The target is a CoA-binding protein from Burkholderiaceae.

Target sequence: MTVRNLDAVFQPKSVAVIGASQRAGSIGNMVWQRLIEGGFDGPLFAVNPRHAGEFAQFDGRPVVADAGDLPEAPTVALICTRPSTWPALVHRLGGMGTRAAIILGEVKNDEDRADLRHALAAARPHLLRIVGPGSLGA

Starting minibinder: EEEEEEEELSKEEKERRYKLFFAILFAIGEVYGLEESLKYFLKRMPKEMREFFDKHWEEFLKENLQ

The two are predicted to dock like this:
């Protein structure tokens, strides 16, 4: 049995937060702020369709509308968006060369579980490790 | 079995990246709880990273939980 490695997660070059937000209390804001506060000094990108723009920034970092608009493949993507977005995100990130996607949303029902299954299937042809959701896949 | 060879990194660059992971762990901990996140990643952490973690994690928390 071969375990796909998590080495990229432990030595990340860059991070994108999908669904990063400036709205206090949102998951996207909590995750984003902890990365800023934790002193993440590598390339860090926000993906937020509503606040993206040519000169848009969250805390001095670029904000793009879509993962496909990122200037580089992030080593690690933190996914704060709802399950219906996960299959397309995983497919795109995998195609770009992202090494790990950490899903921070919840699976609440059968539709969400189907979305998760589709996302896991989308990761299969790529070197993309999915972590989570829920109890971190333990 | 697939192995991916990364560029060999200086010790200093490896440790800089380990600290980038600390920030990720801190962020994930806000959502999943830090104790649960630690359980997941400590179990999967390579030896060299674990040695760095054991020396530096408490200081990182101290600086960021003020």
């Amino acid at each position: 049995m071969t375990v796909r490695n998590l080495d990229a997660v432990f030595q990340p070059k860059s991070v994108a937060v999908i669904g990063a937000s400036q709205r206090a209390g949102s998951i996207g804001n909590m995750v984003w702020q902890r990365l800023i506060e934790g002193g993440f000094d590598g390339p860090l990108f926000a993906v937020n369709p509503r606040h993206a723009g040519e000169f848009a920034q969250f805390d001095g970092r670029p904000v793009v509308a879509d993962a496909g608009d990122l200037p580089e493949a992030p080593t690690v993507a933190l996914i704060c968006t709802r399950p219906s977005t996960w299959p397309a995100l995983v497919h795109r990130l995998g195609g770009m060369g992202t090494r790990a996607a950490i899903i921070l949303g919840e699976v609440k029902n059968d539709e969400d579980r189907a979305d998760l299954r589709h996302a896991l299937a989308a990761a299969r042809p790529h070197l993309l490790r999915i972590v989570g959701p829920g109890s971190l896949g333990a | 079995e697939e192995e991916e060879e990364e560029e060999e990194l200086s010790k200093e660059e490896k440790e800089r990246r380990y600290k980038l992971f600390f920030a990720i762990l801190f962020a994930i901990g806000e959502v999943y709880g830090l104790e649960e996140s630690l359980k997941y990643f400590l179990k999967r952490m390579p030896k060299e990273m674990r040695e760095f973690f054991d020396k530096h994690w408490e200081e990182f928390l101290k600086e960021n939980l003020q």

All structures and effects on binding described here are computed rather than measured.

## Step 1: K19R, A23I

In the binder's first helix, A23 rests against target G38 and F40, while K19 has no steady partner. The pair is a predicted improvement on the starting design and gives the new working design. I23 also reaches target L35 and R19 stays free, so added hydrophobic packing may explain the gain, though neither substitution is tested alone.

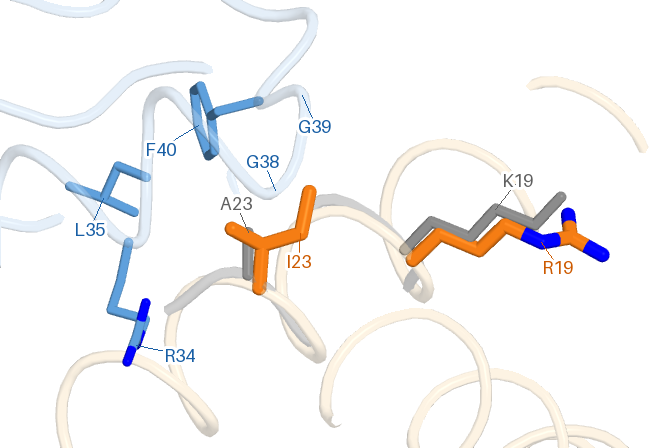
A23I and K19R near target L35, G38 and F40, with old side chains gray, new ones orange and target residues blue. Only one of the repeated predictions is pictured each time, with dashes for its possible hydrogen bonds; only those that persist from model to model count as bonds in the text.

## Step 2: I23T, E30P

I23 covers target L35, G38 and F40, and E30 forms a salt bridge with target R34. Judged against the working design, these substitutions confer greatly diminished predicted binding. T23 keeps only target L35. Proline removes the salt bridge and, lacking a backbone NH, probably disturbs the helix.

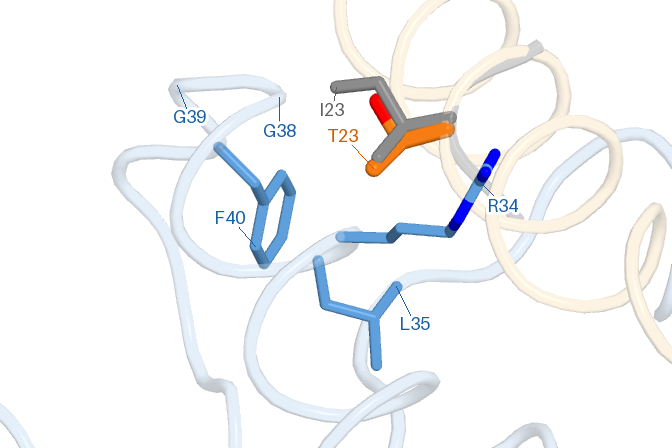
I23T beside target L35, G38 and F40.

## Step 3: E6I, F21L, F26Y, E30Q

F21 touches target V9 and F10, F26 and E30 meet target R34, and E6 is free. The variant is predicted to reduce affinity. L21 shifts to target F10 and P12, while Y26 and Q30 stay against R34. The missing charge pair or the lost ring at position 21 could be responsible.

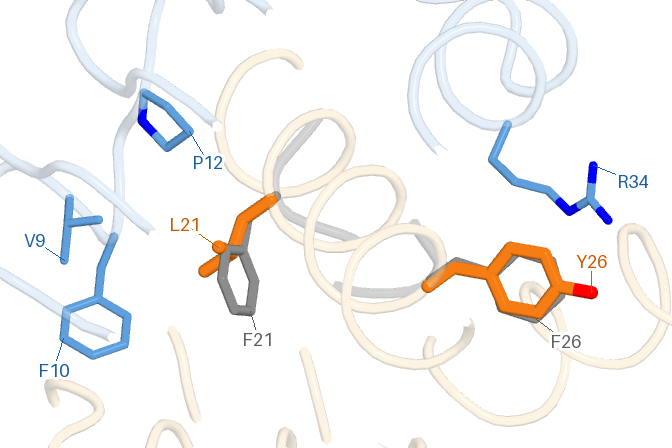
F21L and F26Y with target V9, F10, P12 and R34.

## Step 4: I23T, S37A, M49A

I23 sits on target L35, G38 and F40, M49 contacts target F10, and S37 grazes target L136. The substitutions render the modelled binder neither more nor less potent, and are not kept. T23 holds target L35 and G38, and both alanines make only marginal contact. Threonine's tolerance here points to E30P as the main problem in step 2.

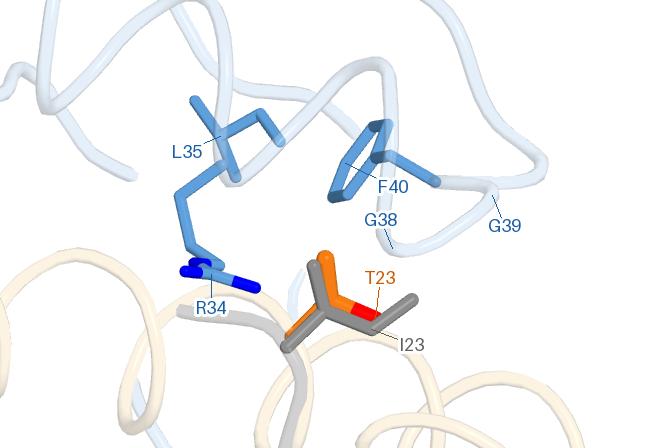
I23T against target L35, G38 and F40.

## Step 5: E6Q, I24M, F41V

I24 lies against target P12, V15 and F40, and F41 against target F10; E6 has no partner. The predicted result is a large regression from the working design. M24 trades target F40 for V76. V41 scarcely reaches target F10 and binder M45 loses it, suggesting poorer burial of that ring.

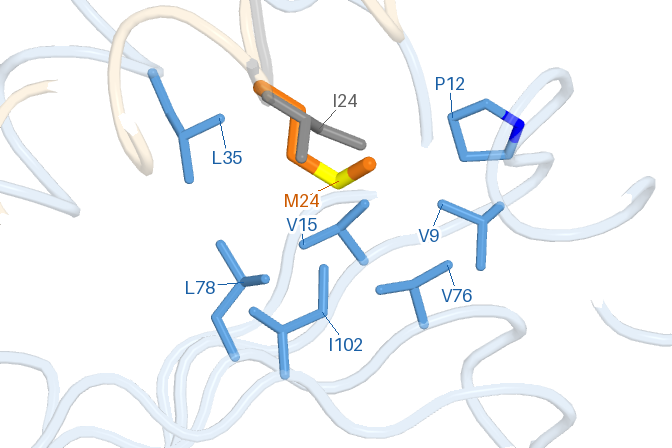
I24M among target P12, V15 and V76.

## Step 6: F21Y, I24M, K43P, R44S

F21 and I24 cover a target patch including V9, F10 and P12; R44 touches target L6, and K43 skims target A138. Compared with the working design, the set confers much weaker computed binding. Y21 adds target P12, M24 reaches target V76 and L78, and S44 meets target F10. Proline in the second helix, or crowding at 21 and 24, may outweigh these contacts.

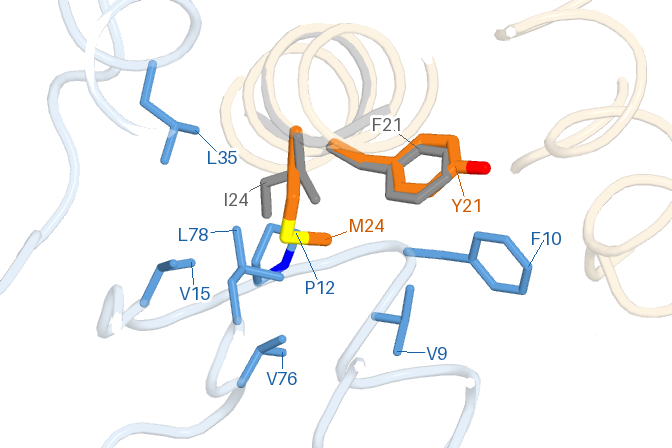
I24M and F21Y with target V9, F10, P12, V76 and L78.

## Step 7: R17K, F21L, R44Y, P46E

R17 lies along target Q11, P12 and K13, F21 and P46 contact target F10, and R44 meets target L6. This variant is expected to lower affinity sharply. It cannot be placed reliably on the target, so contacts offer no explanation.

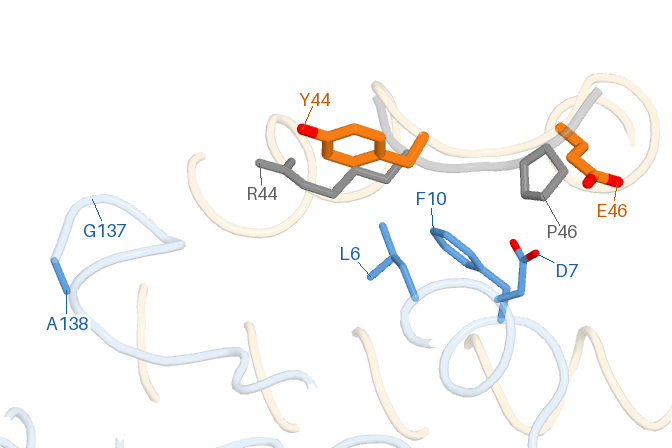
R44Y and P46E near target L6, D7 and F10.

## Step 8: E4D, I23L, F41V, P46F

F41 and P46 both touch target F10, I23 covers target L35, G38 and F40, and E4 is free. The substitutions render the binder far less potent in the prediction. No dependable binding arrangement emerges, though F41V recurs from step 5, making lost packing around target F10 a suspect.

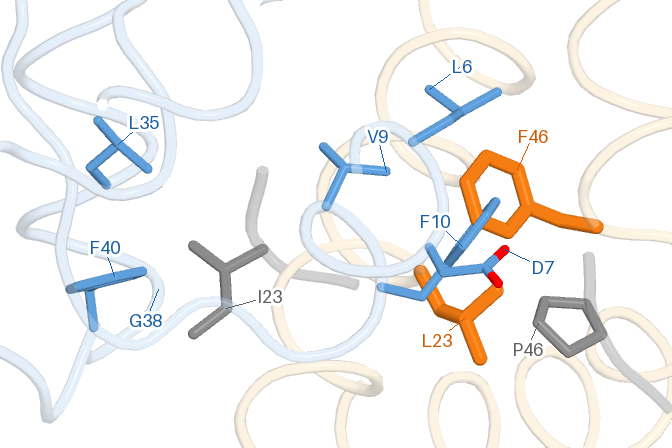
I23L and P46F, laid onto the earlier design's pose, near target F10, L35 and F40.

## Step 9: R17F, Y32H, F41L, M45F

Y32 hydrogen-bonds to the backbone of target I103, F41 and M45 contact target F10, and R17 borders target Q11 to K13. The prediction is a steep regression from the working design. The variant's placement is uncertain, perhaps because several separate anchors change together.

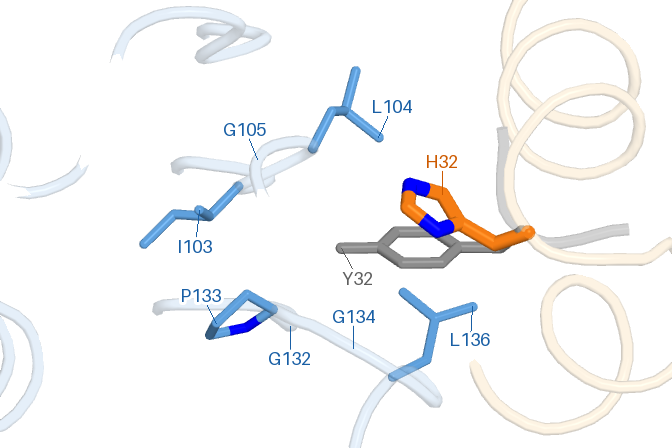
Y32H, superimposed on the earlier design's pose, beside target I103, L104 and P133.

## Step 10: E2F, A27I, N64M

A27 touches only target V31, N64 brushes target G38, and E2 is free. Judged against the working design, the trio confers improved predicted binding, and all three are carried forward. I27 spans target V31, R34, L35 and L104, and M64 settles on target R34 and G38. F2 finds no partner, so the larger nonpolar side chains at 27 and 64 are the likelier contributors.

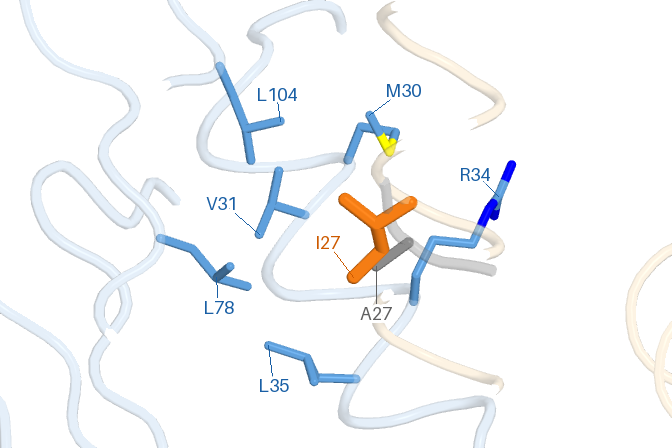
A27I among target V31, R34, L35 and L104.

## Step 11: L20V, I24W, M45I, P46N

L20 and I24 share target P12, while M45 and P46 share target F10. The variant is modelled as strongly affinity-reducing. W24 makes extensive nonpolar contacts and hydrogen-bonds to the backbone of target V9, but the binder shifts, and its R17 and Y18 lose packing along target Q11 to K13. Tryptophan may be too bulky to fit without displacing the helix.

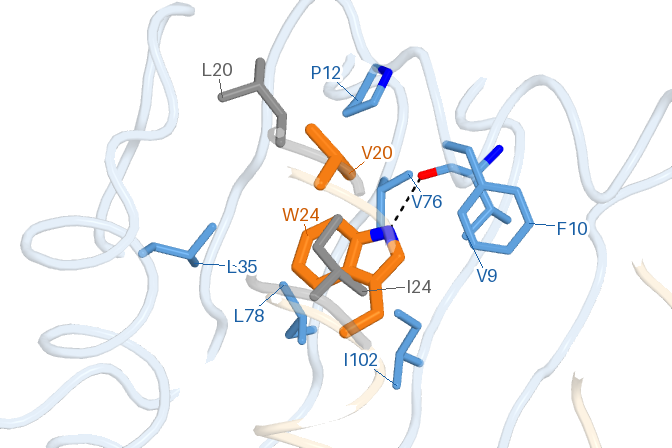
I24W and L20V with target V9, F10, P12 and L78.

## Step 12: I23N, Y32R, E36V, P46F

I23 contacts target L35 and G38, Y32 bonds to target I103, E36 grazes target L136, and P46 touches target F10. These changes are predicted to render the binder much less potent. The complex is too uncertain to interpret, although asparagine and arginine plausibly suit these largely nonpolar sites poorly.

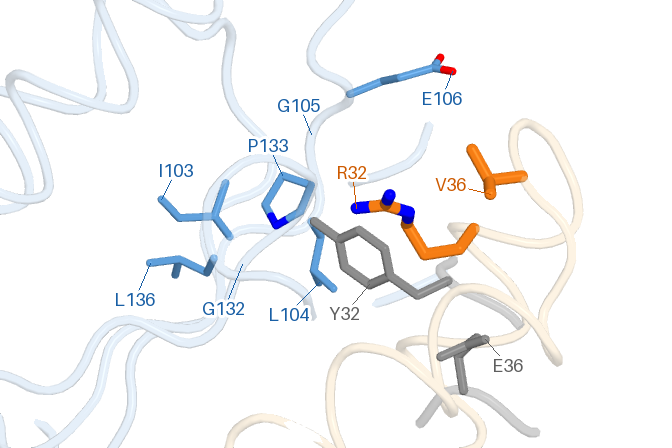
Y32R and E36V near target I103, P133 and L136.

## Step 13: I27H, E30V, Y40L

I27 sits among target V31, R34, L35 and L104, E30 pairs with target R34, and Y40 covers target V131, S135 and L136. The computed outcome is a major regression from the working design. No trustworthy pose results; a polar ring at 27, the lost charge and a smaller residue at 40 could each contribute.

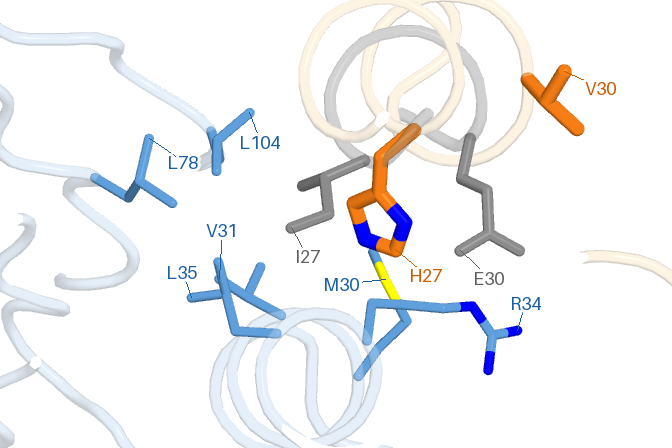
I27H and E30V, overlaid on the earlier design's pose, near target V31, R34 and L35.

## Step 14: K11E, I28V, Y40F, M49A

I28 touches target I102, Y40 lies on target V131, S135 and L136, M49 meets target F10, and K11 is free. Relative to the working design, the set confers better predicted binding, and all four are kept. V28 adds target L136, binder F40 retains target V131 and L136, and A49 nearly leaves target F10. Elsewhere, binder R19 gains a hydrogen bond to the backbone of target G38. Trimmed side chains may let the helices seat better, but no single substitution can take the credit.

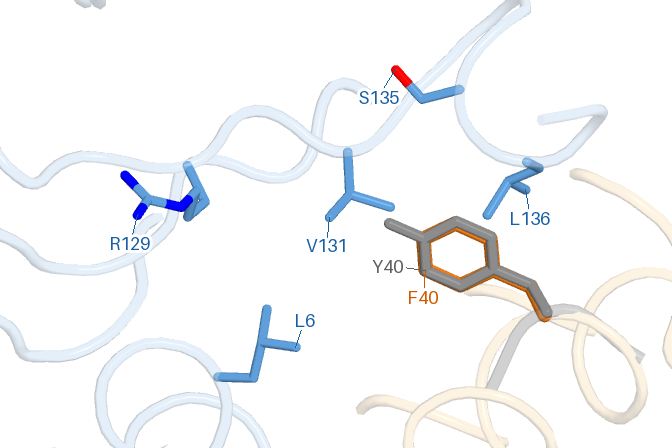
Y40F beside target V131, S135 and L136.

## Step 15: E4M, E30Y, F40L, F41L

E30 pairs with target R34, binder F40 covers target V131 and L136, F41 covers target V9 and F10, and E4 is free. The variant greatly reduces predicted affinity. Y30 touches only target M30, L40 loses target V131, and L41 hardly reaches its partners. Losing the salt bridge and aromatic packing together is the likely cause.

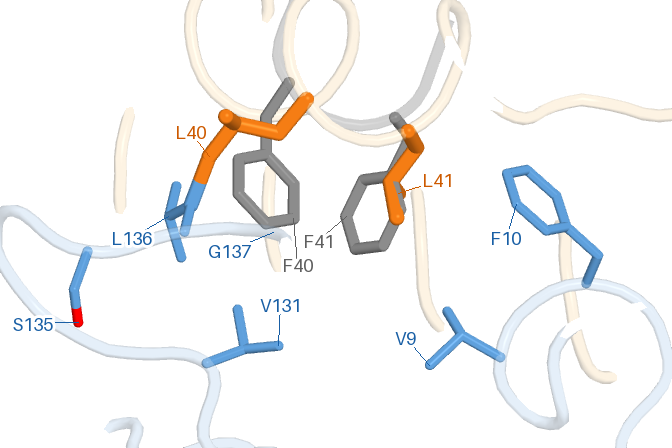
F40L and F41L with target V9, F10, V131 and L136.

## Step 16: E6V, K14R

E6 has no stable contact, and K14 only brushes target Q11. The pair leaves the binder's expected potency about the same and is not adopted. V6 and R14 remain just as peripheral, which probably explains the result.

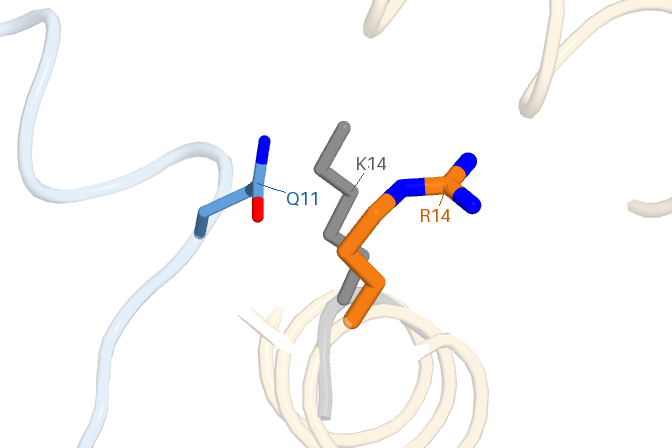
K14R beside target Q11.

## Step 17: K14R, E51K, K55E

K14 skims target Q11, while E51 and K55, in the third helix, have no target partners. The prediction shows essentially no change from the working design, which stands. The new residues gain no contacts, suggesting that these charges matter little to the interface.

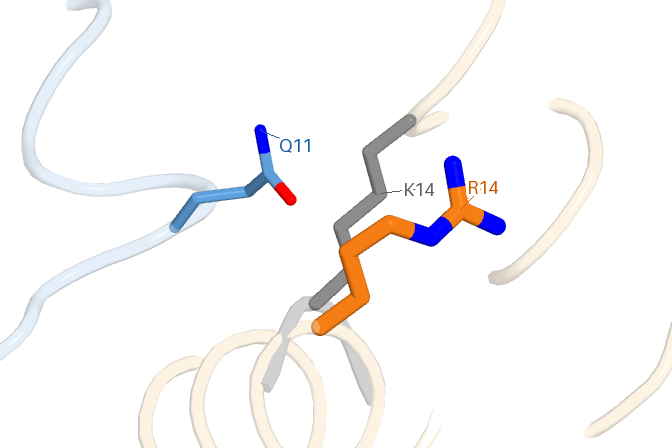
K14R near target Q11.

## What the target wants

The best design carries E2F, K11E, K19R, A23I, A27I, I28V, Y40F, M49A and N64M. It is predicted to bind far better than the start, with a confidently modelled interface.

Final sequence: EFEEEEEELSEEEKERRYRLFFIILFIVGEVYGLEESLKFFLKRMPKEAREFFDKHWEEFLKEMLQ

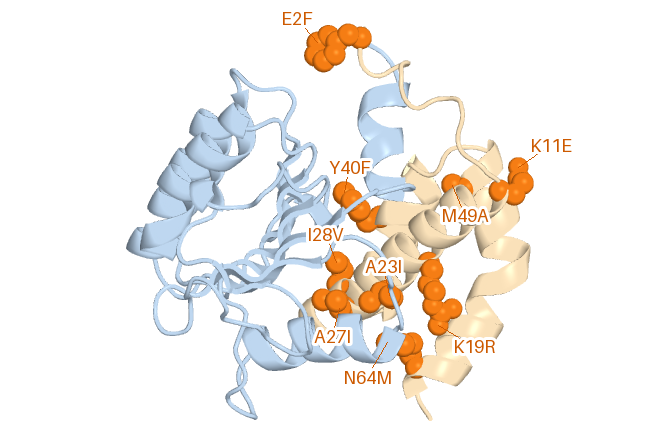
The final complex, with the target pale blue, the binder pale orange and side chains that differ from the start as orange spheres.

The predictions favor a first helix with a well-fitted nonpolar face. Binder L20 and F21 lie around target P12, I23 and I27 against target L35, I24 on target V76 and L78, and V28 on target I102 and L136. Polar anchors flank this face: binder R16 and E30 form salt bridges with target D41 and R34, while binder Y18, R19 and Y32 hydrogen-bond to target Q11, G38 and I103, respectively.

Beyond that helix, they favor aromatic rings at binder positions 40 and 41, facing target V131 and F10 respectively. Binder M45 and P46 help enclose target F10, and M64 rests by target R34, whereas binder M49 appears dispensable.

Because substitutions come in groups, the warnings are inferences. The predictions disfavor new prolines within helices, methionine or tryptophan at 24, aliphatic replacements for the rings at 21, 40 and 41, and the loss of binder E30, Y32 or P46. Extra contacts seem worthwhile only when the rest of the interface stays seated.